Interface mutations in a nanobody designed against a UPF0033 domain

The target is a UPF0033 domain-containing protein from Euryarchaeota, and the sequence used may represent one domain of it. Its binding site is largely helical. All structures and binding outcomes described here are computational estimates, and none has been measured.

Target sequence: MELKLKQIEDGVFELDVRGNACPFPQIYTELALKKIGDARLEIITDNPPSARDLPIVLKKRGYQVESEKEGDHWRIKIWK

Starting nanobody (VHH) sequence: EVQLVESGGGLVRAGGSLRLSCAASLRTFSPGILMRGWFRQDPGKEREFVAAIIILLESPSYPDSVKGRFTISKDNARNAVYLQMNNLKPEDTAVYYCAVILVNESTDKLYEYWGQGTQVTVSS

The predicted pose of the binder on its target:
Amino acid sequence: MELKLKQIEDGVFELDVRGNACPFPQIYTELALKKIGDARLEIITDNPPSARDLPIVLKKRGYQVESEKEGDHWRIKIWK
Amino acid sequence: EVQLVESGGGLVRAGGSLRLSCAASLRTFSPGILMRGWFRQDPGKEREFVAAIIILLESPSYPDSVKGRFTISKDNARNAVYLQMNNLKPEDTAVYYCAVILVNESTDKLYEYWGQGTQVTVSS
Repeated sequence: MELKLKQIEDGVFELDVRGNACPFPQIYTELALKKIGDARLEIITDNPPSARDLPIVLKKRGYQVESEKEGDHWRIKIWK
Repeated sequence: EVQLVESGGGLVRAGGSLRLSCAASLRTFSPGILMRGWFRQDPGKEREFVAAIIILLESPSYPDSVKGRFTISKDNARNAVYLQMNNLKPEDTAVYYCAVILVNESTDKLYEYWGQGTQVTVSS
């Protein structure tokens, strides 16, 4: 499957992982972070366990995290 | 190419424990590993995620159905991954598959490599 990663603003990328169950949202997040460097990332997931666990793991890795539910999915914003 | 060899499956009574092992071949091991983990599948059901080590995030991941009972670990010197399964229940009965997920860094395509599977049967 392809990485659905796109630039949405200068220095801000969006990663769409909807339709994926664990562990794939976490795997795609890892790949996106390797590719974007210091840029900000917004992750879109419809998987409740990922919406719960990704912020926890990313904060432990030193990221700032804001998460918001948007209808039937979550948007998880991260930056350093 | 990655080759995965599983061991440790078998029959155990409910409440018991098993430890599964998965060794990977170093000669075919490619850089770009994103995940090492375990999945399981009952006949007639979809494959279910069980445990993973997500390499960059450095944290194990588990679904709620096994969290607190199963523990994934790795031994880098032996290039092996283990699944410790405690307090086993009949619903844990399945074929357990070791898995590795790689990325081709030139194309960003993900590749999944699977072991042959090992049967775990939990009796009442």

Residues are numbered sequentially along each chain, rather than by an antibody scheme. On the target, the site comprises a hydrophobic patch (Pro23, Phe24, Ile27, Tyr28, Leu31), the neighbouring Gln26, Glu30 and Val57, and basic residues including Lys34, Lys35 and Arg61. All mutations are in the binder. Each variant is compared with the parent sequence, meaning the best design so far, which is kept unless a replacement is stated.

1. Through L57Q in CDR2 and V103L in CDR3, the binder's predicted affinity falls. Binder Leu57 packs against target Gln26 and Val57, whereas glutamine keeps only Val57. Position 103 touches target Leu31 in either form. Several binder contacts with target Glu30 also disappear, suggesting that a polar residue at 57 seats CDR2 less well.

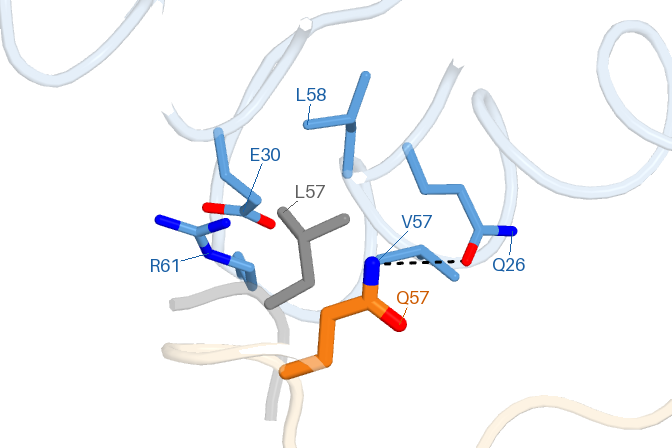
L57Q is shown with target Gln26, Glu30, Val57, Leu58 and Arg61, with the old side chain gray, the new one orange and target residues blue. Each close-up shows one of several predicted models, with close polar atoms joined by dashes; a bond that most other predictions lack is treated as absent in the text.

2. The S59P/I101F/D108S mutant should bind less avidly than the parent sequence. In CDR2, proline gives up the serine's contact with target Val57. In CDR3, Phe101 adds target Ile27 to the existing Phe24 contact, but Ser108 reduces a salt bridge with target Lys35 to a hydrogen bond. Binder Leu110 also leaves target Tyr28. These losses may outweigh the added packing.

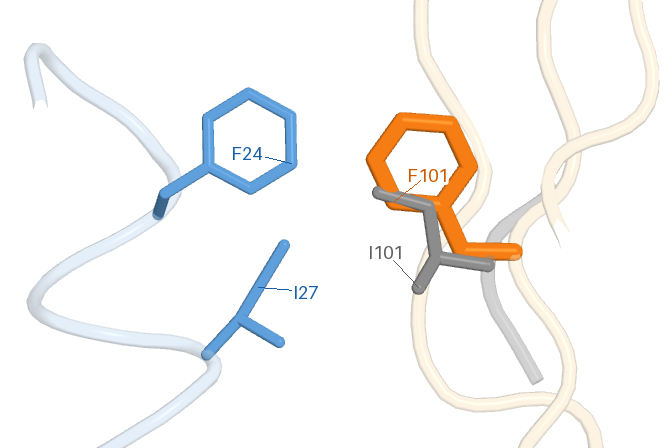
I101F is shown with target Phe24 and Ile27.

3. Carrying E58W in CDR2 and E112M in CDR3, the binder roughly matches the parent sequence in predicted binding. Trp58 forfeits the glutamate's packing and salt bridge with target Arg61. Met112 rests on target Phe24, which Glu112 only grazes. The hydrophobic gain may offset the lost charge pair, or both may matter little.

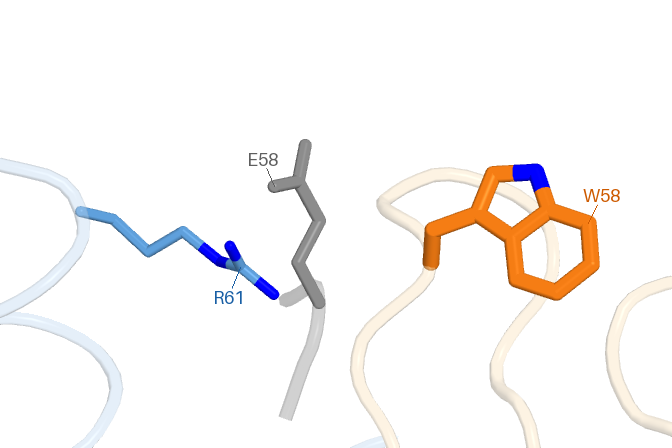
E58W is shown with target Arg61.

4. The computed binding call for E58G with E112I is essentially no change. Again, position 58 releases target Arg61 while position 112 gains Phe24. Similar outcomes with glycine and tryptophan suggest that size at 58 is unimportant here.

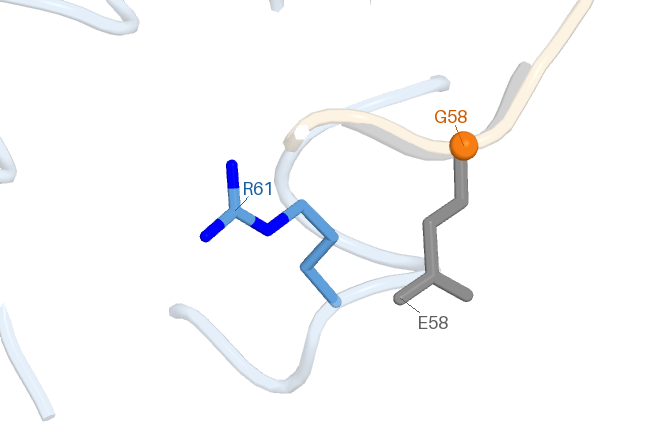
E58G is shown with target Arg61.

5. With I54T in CDR2 and D108Y in CDR3, expected affinity declines. Binder Ile54 packs on target Gln26 and Glu30; threonine hydrogen-bonds to Glu30 but loses Gln26. Tyr108 lies against target Leu31 and Lys35 but cannot form the aspartate's salt bridge. Either reduced coverage at 54 or the missing charge could be responsible.

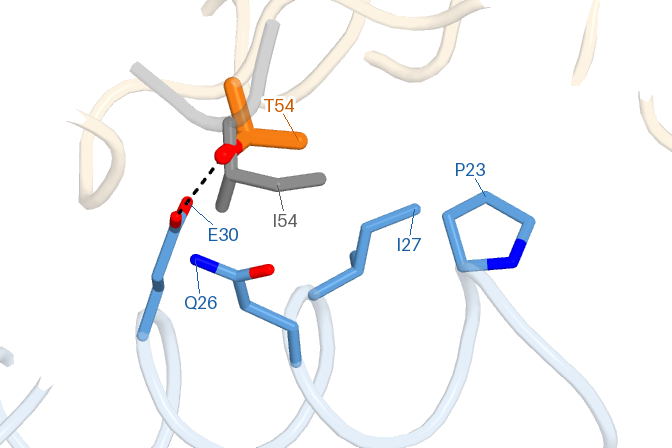
I54T is shown with target Pro23, Gln26, Ile27 and Glu30.

6. The mutant combining I55S in CDR2 with I101A should bind more weakly than the parent sequence. Position 55 only brushes target Glu30 before and after. Alanine at 101 is too short to keep the isoleucine's contact with target Phe24, making lost hydrophobic packing the likelier cause.

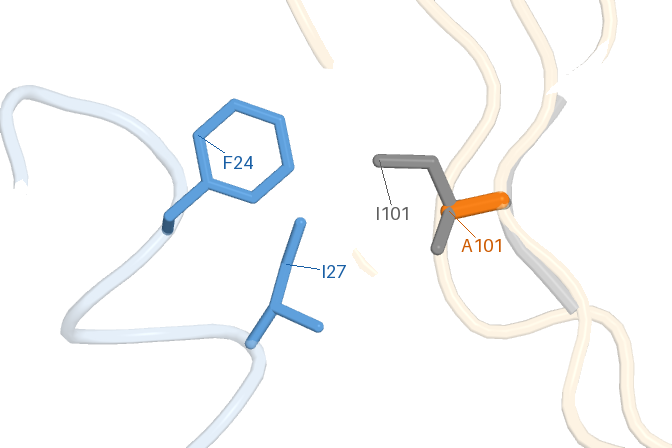
I101A is shown with target Phe24 and Ile27.

7. Bearing I54Y and L56I in CDR2 and Y111T in CDR3, the binder is predicted to outperform the parent sequence. Tyr54 spans target Pro23, Gln26, Ile27 and Glu30, extending well beyond the isoleucine's footprint. Ile56 preserves the leucine's contacts, and position 111 has no persistent contact in either form. Binder Leu57 gains packing on target Glu30 and Leu33 and a backbone hydrogen bond to Glu30. The broad aromatic ring is a plausible contributor, although it is not isolated. This variant becomes the parent sequence.

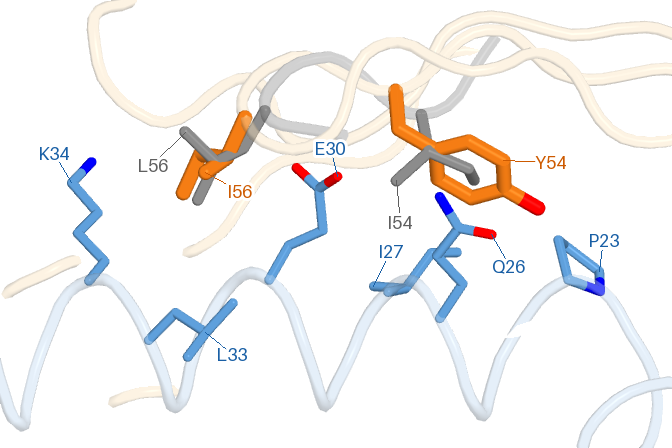
L56I and I54Y are shown with target Pro23, Gln26, Ile27, Glu30, Leu33 and Lys34.

8. The predicted call for S59R with I101P is a large loss. In the parent sequence, binder Ser59 touches target Val57, and Ile101 touches target Phe24 and Ile27. The variant yields no reliable bound arrangement, so its contacts cannot be interpreted. Arginine may be unwelcome near target Lys60, and proline may distort CDR3.

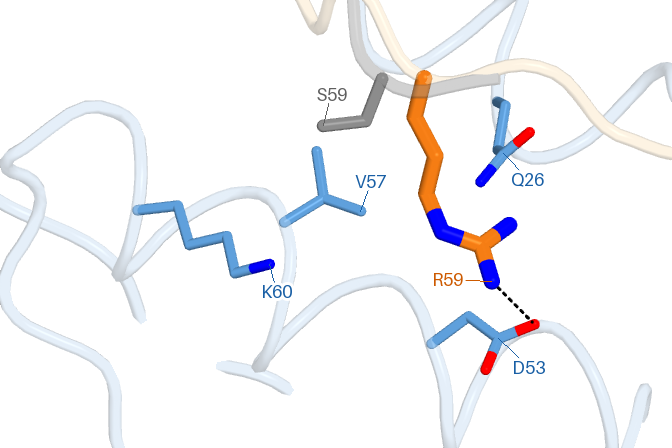
S59R is shown with target Gln26, Asp53, Val57 and Lys60.

9. Through Y54F and S59N, modelled affinity rises. Phe54 covers the same target residues as tyrosine, so the hydroxyl appears dispensable. Asn59 retains the serine's contact with target Val57 and adds a hydrogen bond to Gln26. That bond may contribute to the gain, which comes despite binder Ile56 and Leu57 losing backbone bonds to target Arg61. Both mutations enter the parent sequence.

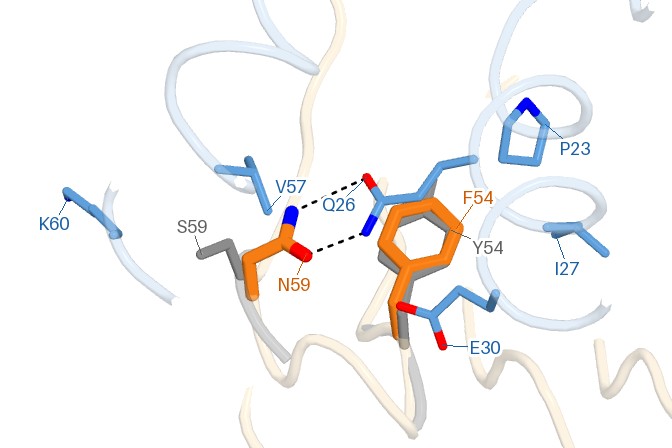
Y54F and S59N are shown with target Pro23, Gln26, Ile27, Glu30, Val57 and Lys60.

10. The I56F/D108E mutant should bind less tightly than the parent sequence. Phe56 still engages target Glu30 but exchanges the isoleucine's Lys34 contact for Leu33. Glu108 keeps the salt bridge to target Lys35 yet loses the aspartate's contact with Leu3. Both larger side chains may fit less well, although these modest changes do not clearly explain the result.

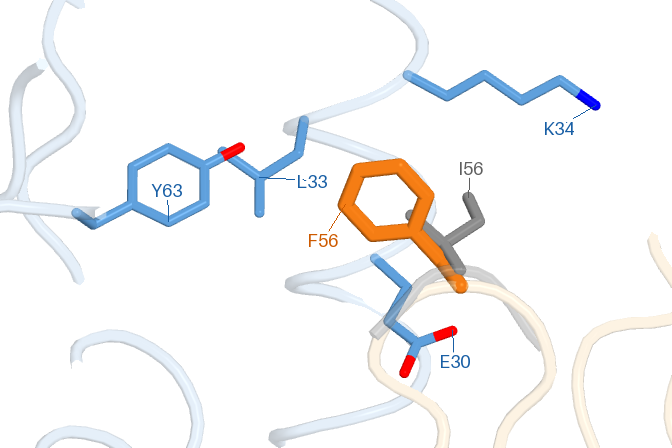
I56F is shown with target Glu30, Leu33, Lys34 and Tyr63.

11. Carrying L57Y, N59I and E112V, the binder is expected to fall far short of the parent sequence. Tyr57 hydrogen-bonds to target Arg61 but abandons the leucine's packing on Gln26, Val57 and Leu58 and its backbone bond to Glu30. Ile59 loses both of the asparagine's contacts, and Val112 contributes none. Much of the CDR2 interface thus loosens, perhaps because tyrosine cannot occupy the leucine's niche.

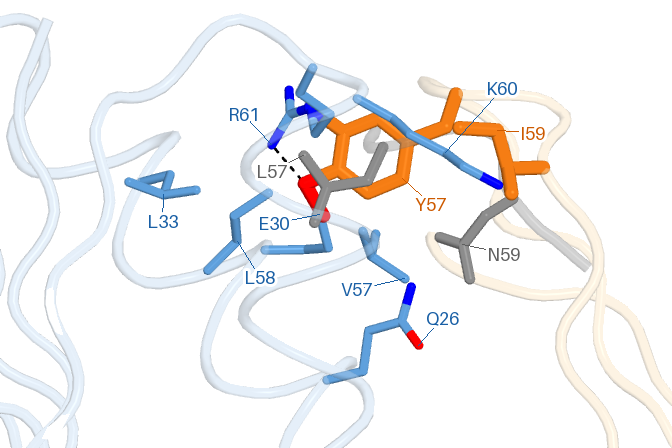
L57Y and N59I are shown with target Gln26, Glu30, Leu33, Val57, Leu58, Lys60 and Arg61.

12. The computed call for F54D with I55L is a large loss. Asp54 keeps none of the ring's contacts, and the binder shifts on the target. Leu55 now reaches target Ile27, but binder Glu58 loses its salt bridge to target Arg61. A short carboxylate is probably ill suited to a surface lined by target Pro23, Ile27 and the like-charged Glu30.

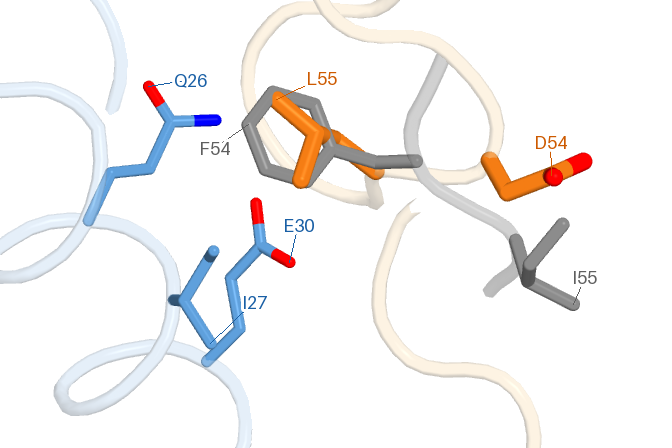
F54D and I55L are shown with target Gln26, Ile27 and Glu30, with the old binder laid onto the new pose.

13. With I55R and E58D, predicted affinity drops. Whereas Ile55 merely skims target Glu30, Arg55 brings positive charge close to target Lys34. The shorter Asp58 no longer pairs with target Arg61, and binder Asn59 loses its bond to target Gln26. Since variants 3 and 4 tolerate losing the salt bridge, albeit with possible compensation, repulsion at 55 is a reasonable suspect.

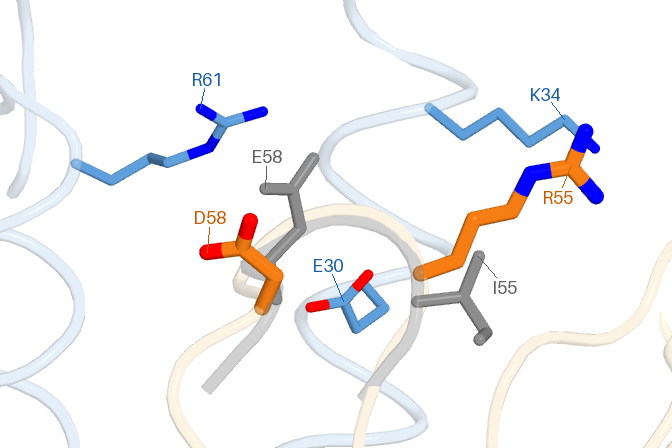
I55R and E58D are shown with target Glu30, Lys34 and Arg61.

14. The mutant combining P31L in CDR1 with N59S and T111Y should bind far less avidly than the parent sequence. Ser59 keeps target Val57 but lacks the bond to Gln26. Binder positions 31 and 111 make little or no contact in either form, yet binder Leu110 leaves target Phe24 and Ile27, and binder Leu34 leaves Ile27. An indirect effect on loop shape is possible.

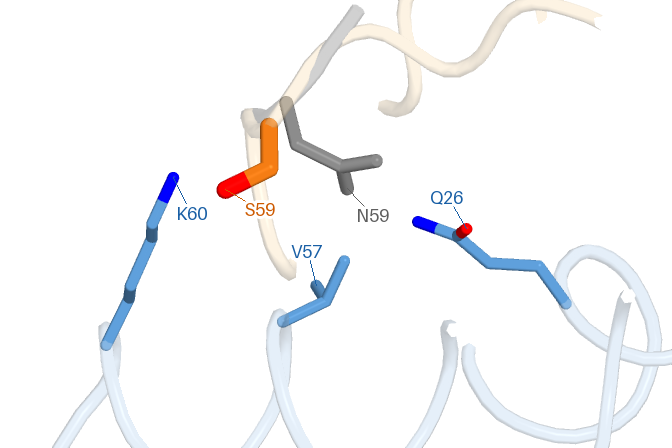
N59S is shown with target Gln26, Val57 and Lys60.

15. Bearing N59S, P60T and E105R, the binder approximately equals the parent sequence in modelled binding. Here Ser59 keeps both the target Gln26 bond and the Val57 contact, so serine alone is unlikely to explain variant 14. CDR2 position 60 stays off the interface. In CDR3, Arg105 loses the glutamate's salt bridge to target Lys34, apparently at little cost.

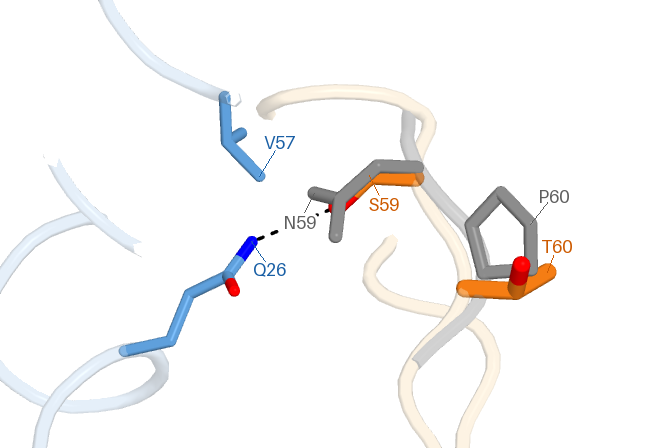
N59S and P60T are shown with target Gln26 and Val57.

16. The predicted call for N59R with L110V in CDR3 is a large loss. Arg59 gives up the bond to target Gln26 and lies against the like-charged Lys60. Val110 loses the leucine's packing on target Phe24, Ile27 and Tyr28, touching Met1 instead. Repulsion and reduced hydrophobic coverage may compound each other.

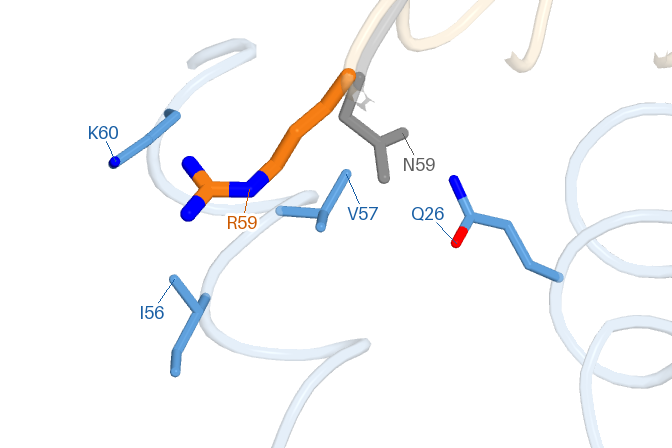
N59R is shown with target Gln26, Ile56, Val57 and Lys60.

17. Through G32W in CDR1 and L110V, expected affinity decreases. Trp32 packs on target Lys34, which glycine scarcely reaches, but Val110 only grazes target Tyr28 and Leu31. A second loss with valine suggests that the hydrophobic patch needs leucine's reach. The smaller decline than in variant 16 is consistent with an additional penalty from Arg59 there.

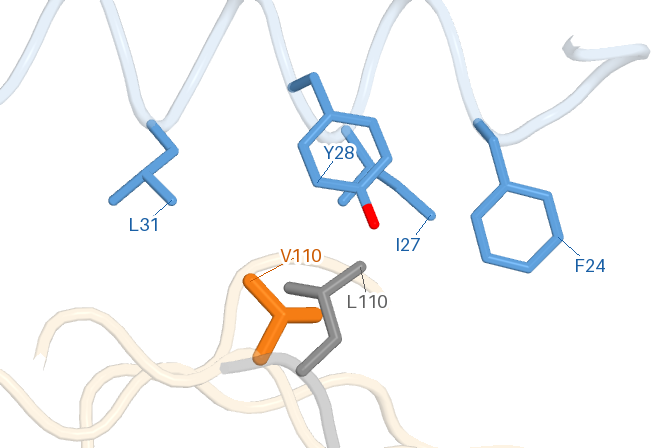
L110V is shown with target Phe24, Ile27, Tyr28 and Leu31.

18. The F54Y/I55S mutant should bind more avidly than the parent sequence. Tyr54 preserves the phenylalanine's contacts. Ser55 forms a backbone hydrogen bond to target Glu30, which Ile55 only skirts, and binder Leu57 regains its backbone bond to target Arg61. The smaller residue may let CDR2 settle closer, although I55S makes no such bond in variant 6, so its effect probably depends on context. Both mutations are retained.

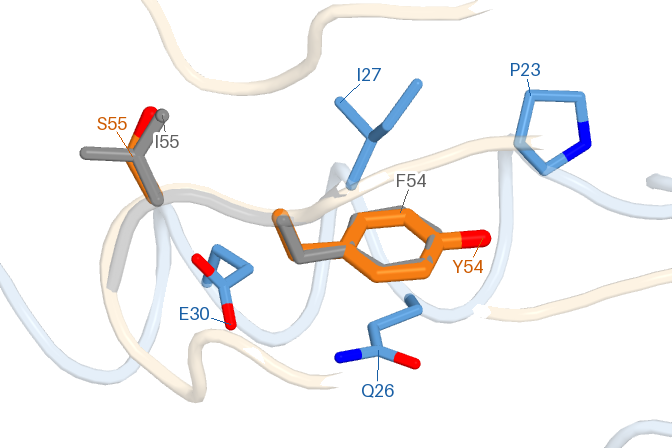
F54Y and I55S are shown with target Pro23, Gln26, Ile27 and Glu30.

Variant 18 is the best design overall and is predicted to bind far better than the starting nanobody, from which it differs by I54Y, I55S, L56I, S59N and Y111T.

Final sequence: EVQLVESGGGLVRAGGSLRLSCAASLRTFSPGILMRGWFRQDPGKEREFVAAIYSILENPSYPDSVKGRFTISKDNARNAVYLQMNNLKPEDTAVYYCAVILVNESTDKLTEYWGQGTQVTVSS

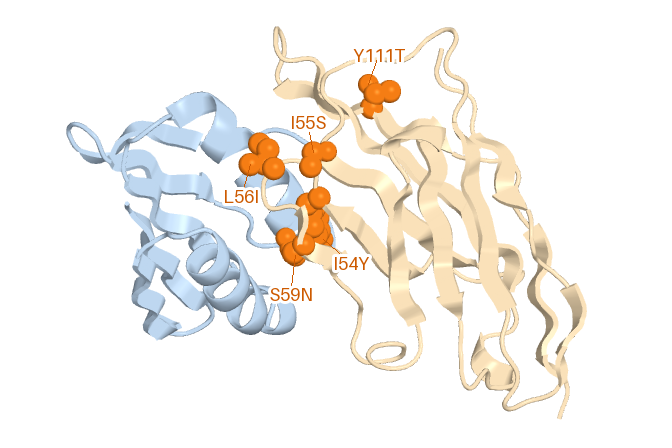
The final complex is shown with the target pale blue, the binder pale orange and side chains that differ from the start as orange spheres.

Because every variant combines mutations, individual preferences remain inferences. The predictions favor an aromatic residue at binder position 54, covering target Pro23, Gln26, Ile27 and Glu30. Beside it, Ser55, Ile56 and Leu57 direct backbone hydrogen bonds to target Glu30, while Leu57 packs among target Leu33, Val57, Leu58 and Arg61. Position 59 suits a small polar side chain able to bond with target Gln26. In CDR3, the predictions favor keeping Ile101 and Leu110 on target Phe24 and Ile27, and Asp108 paired with target Lys35. Salt bridges from binder positions 58 and 105 appear more negotiable. The changes to avoid are small polar or acidic residues at 54, glutamine or tyrosine at 57, shorter side chains at 101 or 110, and arginine at 55 or 59, where it approaches the target's lysines.